Nanobody mutations against the gammaproteobacterial Sun protein

Target, from the Sun protein of Gammaproteobacteria: MKKQNNLRSLAAQAVEQVVEQGQSLSNVLPPLQQKVADKDKALLQELCFGVLRTLSQLEWLINKLMSRPMTGKQRTVHYLIMVGFYQLLYTRVPPMRRWLNR

Starting binder, a 120-residue nanobody (VHH): QVQLQESGGGLVQPGGSLRLSCAASGSIYRILESGWYRQTPGNQRELVATINDRGRLFYADSLKGRFTISRENAENTVYLQMNSLKPEDTAIYYCKYLIALSPRDVKAYWGQGTQVTVSS

Predicted starting complex, target first:
């Protein structure tokens, strides 16, 4: 549980920096990967790519389910919820290509 | 490296129409999604419409079929056709592209914003 919460939190931070601050994922991800064990670095990357590839669907879903928008410090919680929705929706879907190499 | 060129906003009377466009140029490996968000003073930016690289469309429910998103892949341009405009549609409209710069790198690009004003 604590290890999975750390991965979700780091993925949320990475996605927020990419979406809100215009950072490239290749610049954001390496410092965050240093905060997890080597075996989890690829999992963190896969989670970030998955969320970003489905970003519009996740934002649309949050807008339908949340009665009030999140602002300020609560904006980071928005991305944490987004990561959580991604994991709930896509843990039982057949594998998609995870990387953007085709 | 990637530049966005927005156009199409302005002042229109209620019931009127506008078409927003947003062209992306520069070093692009793949466009993952593109679309529009809008923002009024004191409020969060909200989803209007997006289209992803598989052609799937997402609209805010409040539009009720009045807005149509489309894209022209040959020119990397996304369009928002806005019909039956209402005063509550008054906002700054931002185009957004989520772009893969390489197979392993992704970055979001936001336009400068285009004012749309619906008033008599």
């Amino acid at each position: 549980m604590k290890k999975q919460n750390n991965l979700r939190s780091l993925a949320a931070q990475a996605v927020e920096q990419v979406v809100e601050q215009g950072q490239s994922l290749s610049n954001v991800l390496p410092p965050l990967q240093q905060k997890v064990a080597d075996k989890d670095k690829a999992l963190l990357q896969e989670l970030c790519f998955g969320v970003l590839r489905t970003l519009s669907q996740l934002e649309w879903l949050i807008n339908k389910l949340m009665s009030r928008p999140m602002t300020g410090k609560q904006r980071t919680v928005h991305y944490l919820i987004m990561v959580g929705f991604y994991q709930l929706l896509y843990t039982r879907v057949p594998p998609m290509r995870r990387w953007l190499n085709r | 490296q990637v530049q966005l060129q927005e156009s199409g906003g302005g002042l229109v009377q209620p019931g009127g129409s506008l078409r927003l466009s947003c062209a992306a140029s520069g070093s692009i490996y793949r466009i993952l999604e593109s679309g529009w968000y809008r923002q009024t003073p004191g409020n969060q930016r909200e989803l209007v419409a997006t289209i992803n690289d598989r052609g799937r469309l997402f609209y805010a429910d409040s539009l009720k079929g009045r807005f149509t998103i489309s894209r022209e892949n040959a020119e990397n341009t996304v369009y928002l056709q806005m019909n039956s405009l209402k005063p509550e549609d008054t906002a700054i409209y931002y185009c957004k592209y989520l772009i893969a710069l390489s197979p392993r790198d992704v970055k979001a690009y936001w336009g400068q914003g285009t004012q749309v004003t619906v008033s008599s």

Residues are numbered sequentially along each chain, without an antibody numbering scheme. The site had two main parts. The binder's CDR3 lay against the target's V18–S26 stretch and reached its hydrophobic F49 and L52. CDR1, CDR2 and several framework residues met the target's helical surface from R53 to K64, with further contact at its M70 and T71. All structures and binding effects described here were inferred by computation, and none was measured. Each trial was built on, and compared with, the best design up to that point, called the parent sequence.

1. R54L/P103N changed the binder's R54 in CDR2, which sat near the like charge of target R53, and P103 in CDR3, which grazed target F49 and L100. The variant scored below the parent sequence and was dropped. It could not be placed reliably on the target. Losing proline's constraint on the loop may have outweighed any relief of repulsion, but the two effects were not separated.

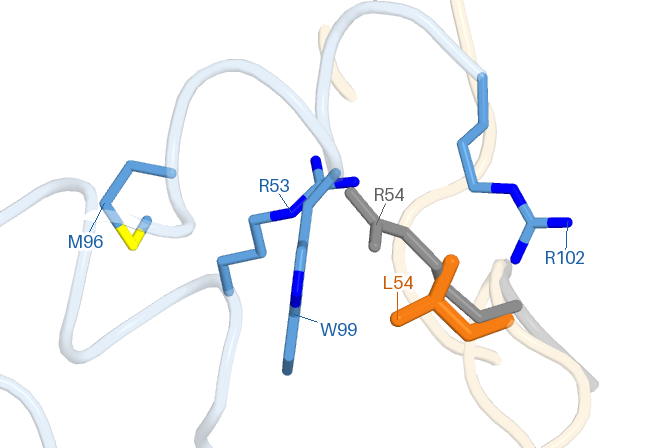
R54L beside target R53, W99 and R102, with the old side chain in gray, the new one in orange and target residues in blue. In every panel, a dashed line is a polar contact in that particular model; only those that persist from model to model count as bonds in the text.

2. R104A/D105L altered neighbors in CDR3. R104 had rested against target W99, while D105 had hydrogen-bonded to the target's S26 side chain and L25–S26 backbone. Predicted affinity decreased sharply, and the starting design was kept. No dependable pose emerged. Aspartate suits exposed backbone amides at the start of a helix, and leucine cannot accept their hydrogen bonds, a plausible cost alongside any from R104A.

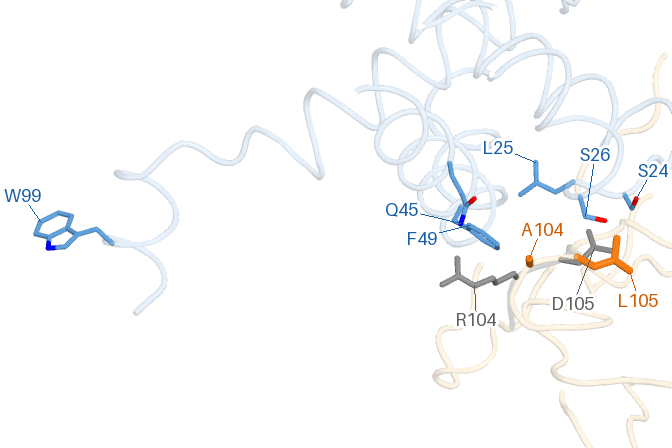
R104A/D105L with target L25, S26, F49 and W99.

3. R30M/Y59R replaced the binder's R30 in CDR1, another positive charge near target R53, and Y59 in CDR2, whose backbone bonded to target W60. The variant scored about level with the parent sequence, which stayed in place. M30 and R59 only brushed those same target residues. Either both interactions mattered little, or their losses offset each other.

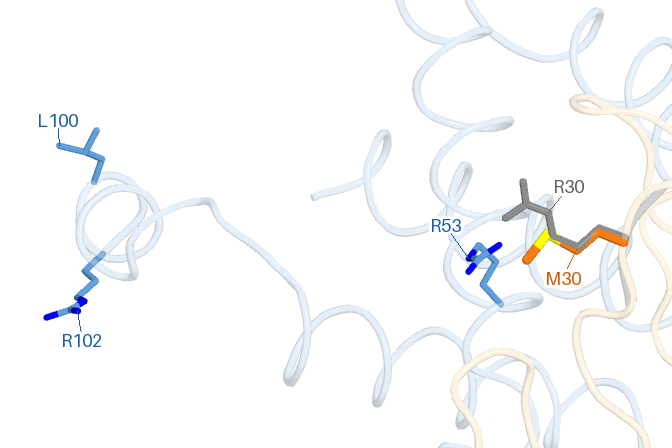
R30M with target R53, L100 and R102.

4. E33K/R104E reversed two binder charges. E33 in CDR1 had hydrogen-bonded to the backbone and side chain of target S56, and R104 had lain against target W99. This pair scored far below the parent sequence and was discarded, with no trustworthy model of the complex. Lysine cannot replace glutamate as a hydrogen-bond acceptor, which may have mattered, although the new acid in CDR3 could also have contributed.

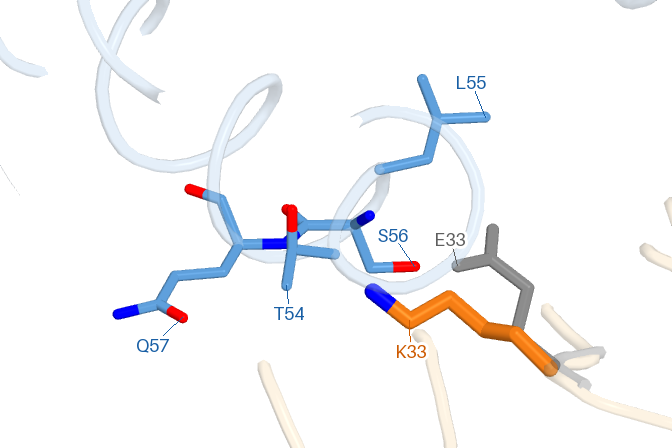
E33K laid onto the parent sequence's pose, with target L55, S56 and Q57.

5. D105N/A108G changed the CDR3 aspartate that bonded to target L25 and S26, and the alanine that touched target V19. A large decrease in predicted affinity followed, so neither mutation was retained. The binding mode was left uncertain. A neutral amide should hold backbone amides less firmly than a carboxylate, while glycine removes a packing methyl group and loosens the loop. Either could account for the loss.

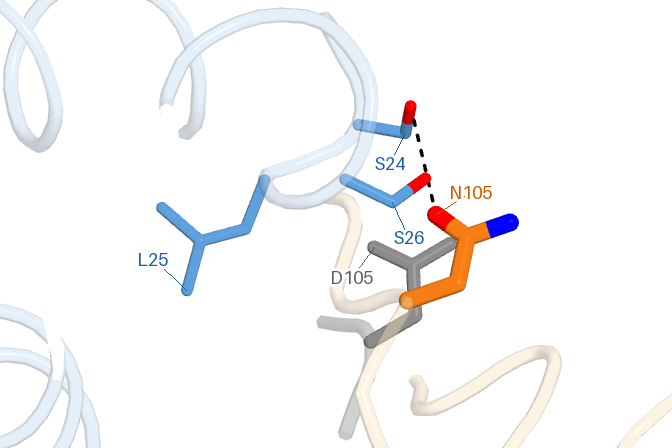
D105N with target S24, L25 and S26.

6. K107E acted alone on a CDR3 lysine that ran along target G22, Q23 and S24 and hydrogen-bonded to the G22 backbone. It scored far below the parent sequence and was set aside. No reliable contacts could be assigned, but the loss belonged to this one mutation. Glutamate is shorter and cannot donate a hydrogen bond to a backbone carbonyl, so it probably fitted this target loop poorly.

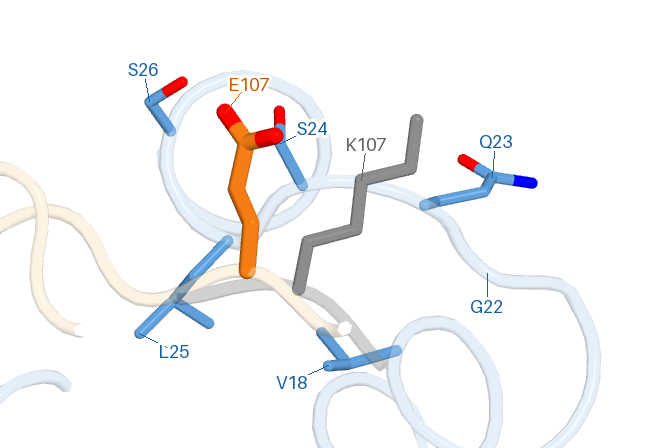
K107E with target V18, G22, Q23 and S24.

7. E33T/K107G shortened the binder side chain that bonded to target S56 and removed the one that followed the target's G22–S24 loop. Predicted affinity decreased greatly, and the parent sequence stood. The variant had no well-defined pose. It may have lost polar contacts in both parts of the site at once, though the share of each mutation was unknown.

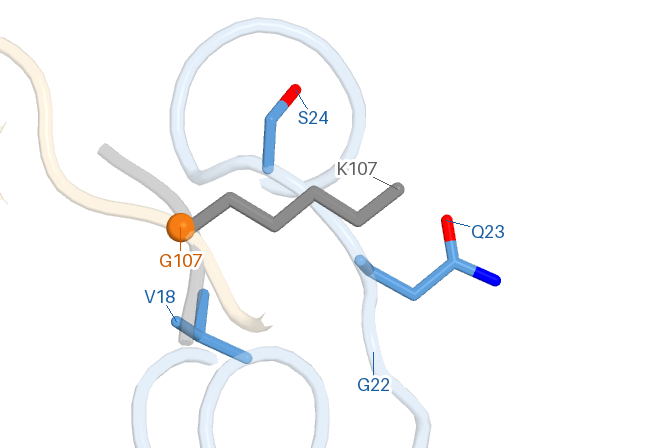
K107G with target V18 and the G22–S24 loop.

8. R30N/Y59V returned to the binder arginine near target R53 and the tyrosine whose backbone bonded to target W60. The result scored below the parent sequence and was not kept. Neither new residue held a consistent contact, and the binder's Q44 lost its packing against target T71. The W60 bond had also disappeared in trial 3 without a net penalty, so its loss was an incomplete explanation. Branched valine may have altered the local structure.

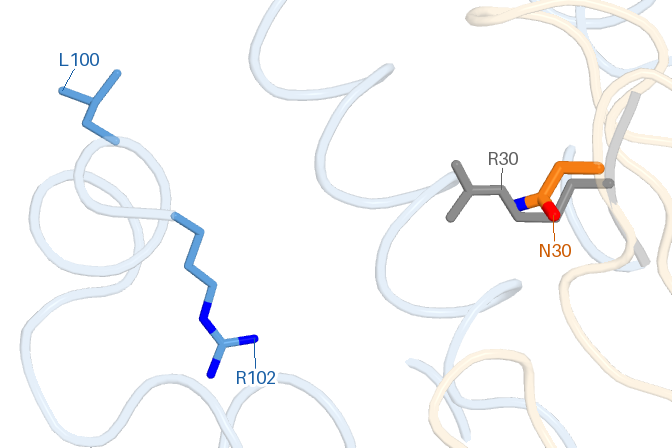
R30N with target L100 and R102.

9. R30W/D105R put bulky side chains in place of the binder's R30, near target R53, and D105, bonded to target L25 and S26. Predicted affinity decreased steeply, and the pair was rejected. Its placement on the target was unresolved. Arginine, like leucine and asparagine before it, removed the carboxylate at binder position 105. That pattern suggested a need for aspartate, although every replacement had come with a second mutation.

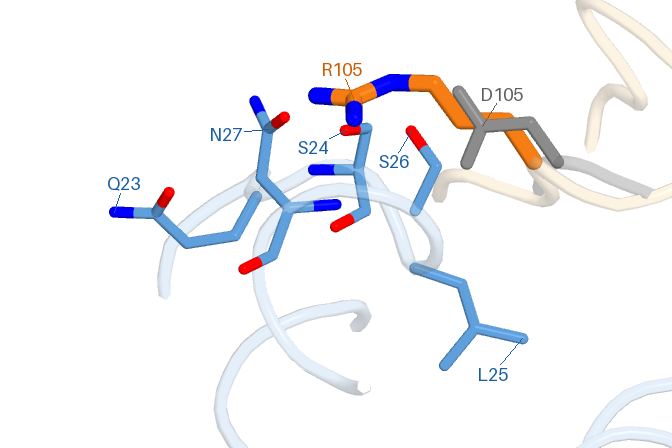
D105R laid onto the parent sequence's pose, with target S24, L25, S26 and N27.

10. V106I enlarged a CDR3 valine that nestled against target F49 and L52 and shared a backbone hydrogen bond with target L25. It scored above the parent sequence and was carried forward. Isoleucine kept those contacts, while the binder's L47 and Y59 lost theirs with target W60. The extra carbon probably filled the hydrophobic patch more fully, though it gained no new packing partner.

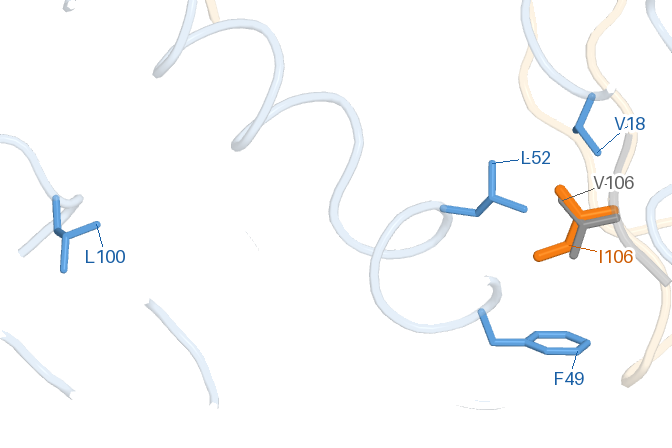
V106I with target V18, F49, L52 and L100.

11. L98A/I106V trimmed the CDR3 leucine that packed against target L52 and L55, and restored valine beside target F49 and L52. The variant scored far below the parent sequence, so L98 and I106 stayed. It gave no credible pose. Since it differed from the starting design only by L98A, the likely cause beyond the reversion was alanine's inability to cover the target's two leucines.

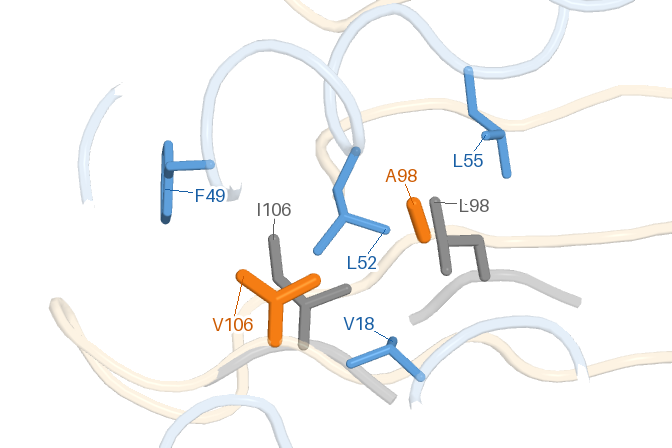
L98A/I106V with target V18, F49, L52 and L55.

12. F58Y/R104T changed the CDR2 ring lying on target S56, Q57 and W60, and the CDR3 arginine, which by then only skimmed target Q45 and F49. Predicted affinity increased, and both mutations entered the parent sequence. Y58 covered the same residues, and T104 lightly touched target F49. These contacts did not explain the gain or show which mutation supplied it.

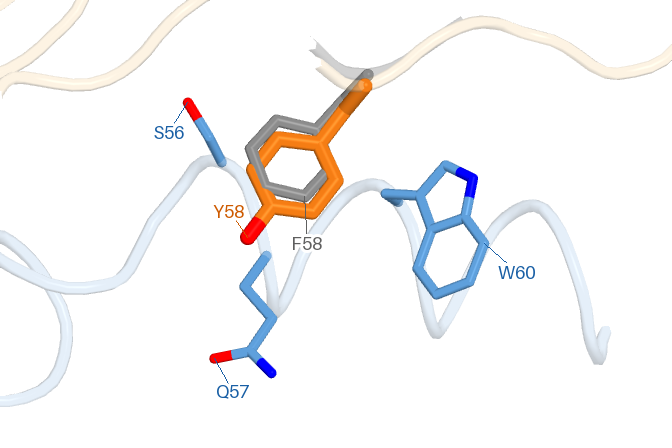
F58Y with target S56, Q57 and W60.

13. E33T/K107G was repeated on the updated parent sequence. Here the binder's E33 bonded to target S56, packed against target L55 and sat near the like charge of target E59, while its K107 lay on target G22 and S24. Again the pair scored far below the parent sequence and was dropped. T33 kept only a faint contact with target S56, and G107 with target V18, Q23 and S24. New packing between the binder's A108 and target V18 apparently could not compensate.

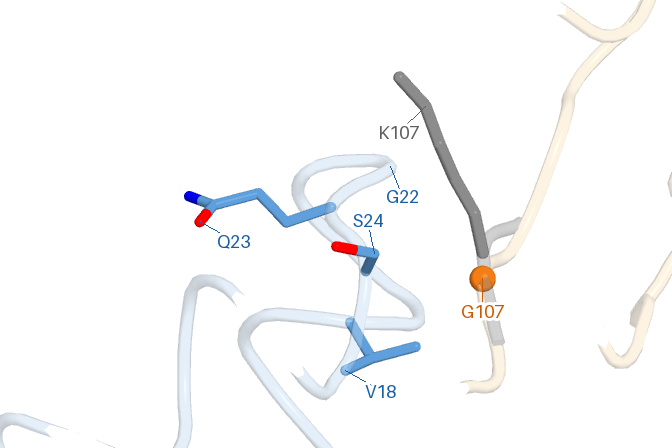
K107G with target V18, G22, Q23 and S24.

14. Y58V removed the binder's aromatic ring from target S56, Q57 and W60. Predicted affinity decreased by a wide margin, and tyrosine was retained. Valine made no lasting contact, the binder shifted, and its E33 lost both its packing on target L55 and S56 and its bond to the S56 backbone. As phenylalanine and tyrosine had each covered this surface, a broad ring probably helped to position the binder.

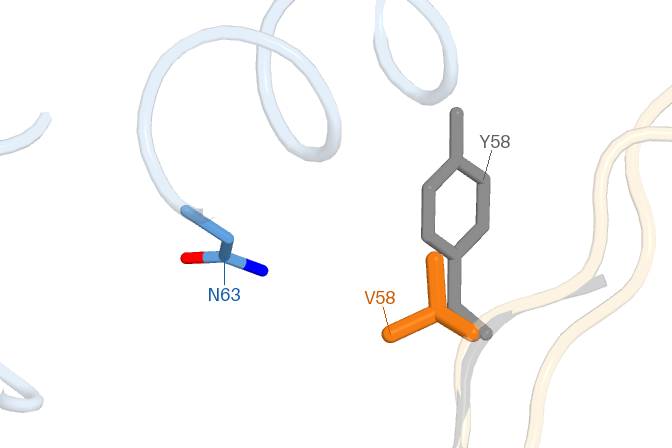
Y58V with target N63, the earlier binder laid onto the variant's pose.

15. E33D/T104F shortened the CDR1 acid that contacted target L55 and S56, and enlarged the CDR3 residue at the edge of target F49. The variant scored above the parent sequence and replaced it. D33 kept the bond to the target's S56 side chain and stayed near its E59, but gave up the packing and backbone bond. F104 only grazed target S26 and F49. The contacts offered no clear reason for the improvement.

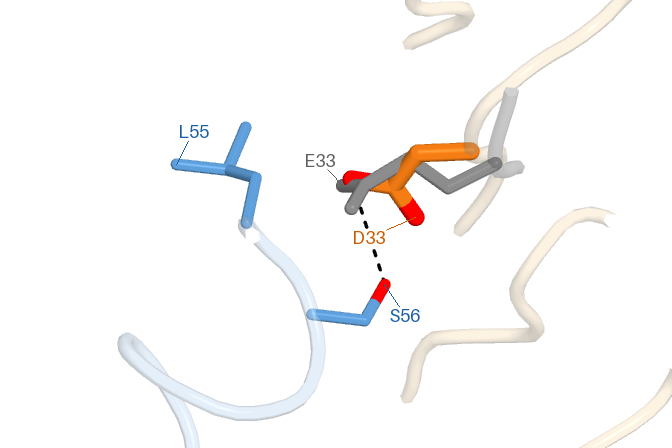
E33D with target L55 and S56.

16. N52D/F104T changed a CDR2 asparagine in slight contact with target S56, and the phenylalanine that grazed target S26 and F49. Predicted affinity was essentially unchanged, and the parent sequence was kept. D52 and T104 remained marginal contacts of target S56 and F49, respectively, and the binder's D33 was no longer close to target E59. The ring at position 104 therefore seemed dispensable, unless N52D masked its loss.

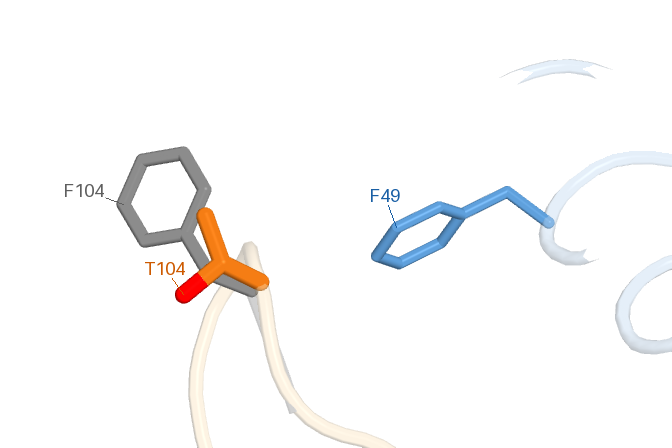
F104T with target F49.

The best design came from trial 15. It carried E33D/F58Y/R104F/V106I, scored far above the starting design and had a confidently predicted interface.

Final sequence: QVQLQESGGGLVQPGGSLRLSCAASGSIYRILDSGWYRQTPGNQRELVATINDRGRLYYADSLKGRFTISRENAENTVYLQMNSLKPEDTAIYYCKYLIALSPFDIKAYWGQGTQVTVSS

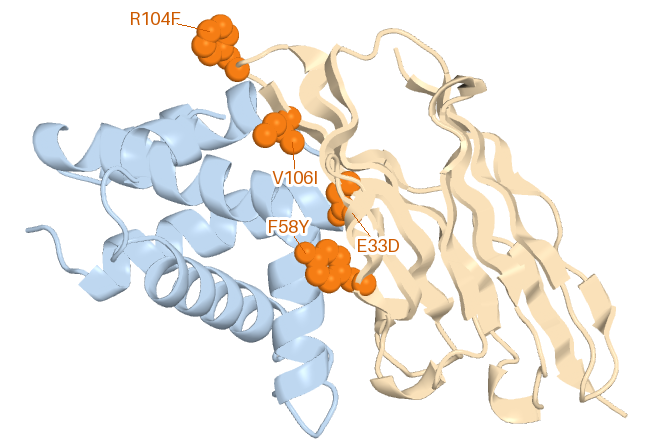
The whole final complex, with the target in pale blue, the binder in pale orange and the side chains of E33D/F58Y/R104F/V106I as orange spheres.

Against this target, the predictions favored a binder with hydrophobic packing flanked by polar contacts. In CDR3, that meant leucine at 98 against target L52 and L55, and isoleucine in preference to valine at 106 against target F49 and L52. Beside them, they favored lysine at 107 along the target's G22–S24 loop and, on evidence from paired mutations, aspartate at 105 against its S24–S26 stretch. On the helical surface, they favored an aromatic ring at binder position 58 over target S56, Q57 and W60, and probably an acid at 33 to bond with target S56. The binder's Y37, D61 and W110 contacted target E59, K64 and V19, respectively, but were never varied, while its positions 30, 52, 59 and 104 tolerated some substitutions. The changes to avoid, by these predictions, were shrinking binder residues 58 or 98, reversing the charge at 107 and, less certainly, removing that lysine's side chain or the carboxylates at 33 and 105.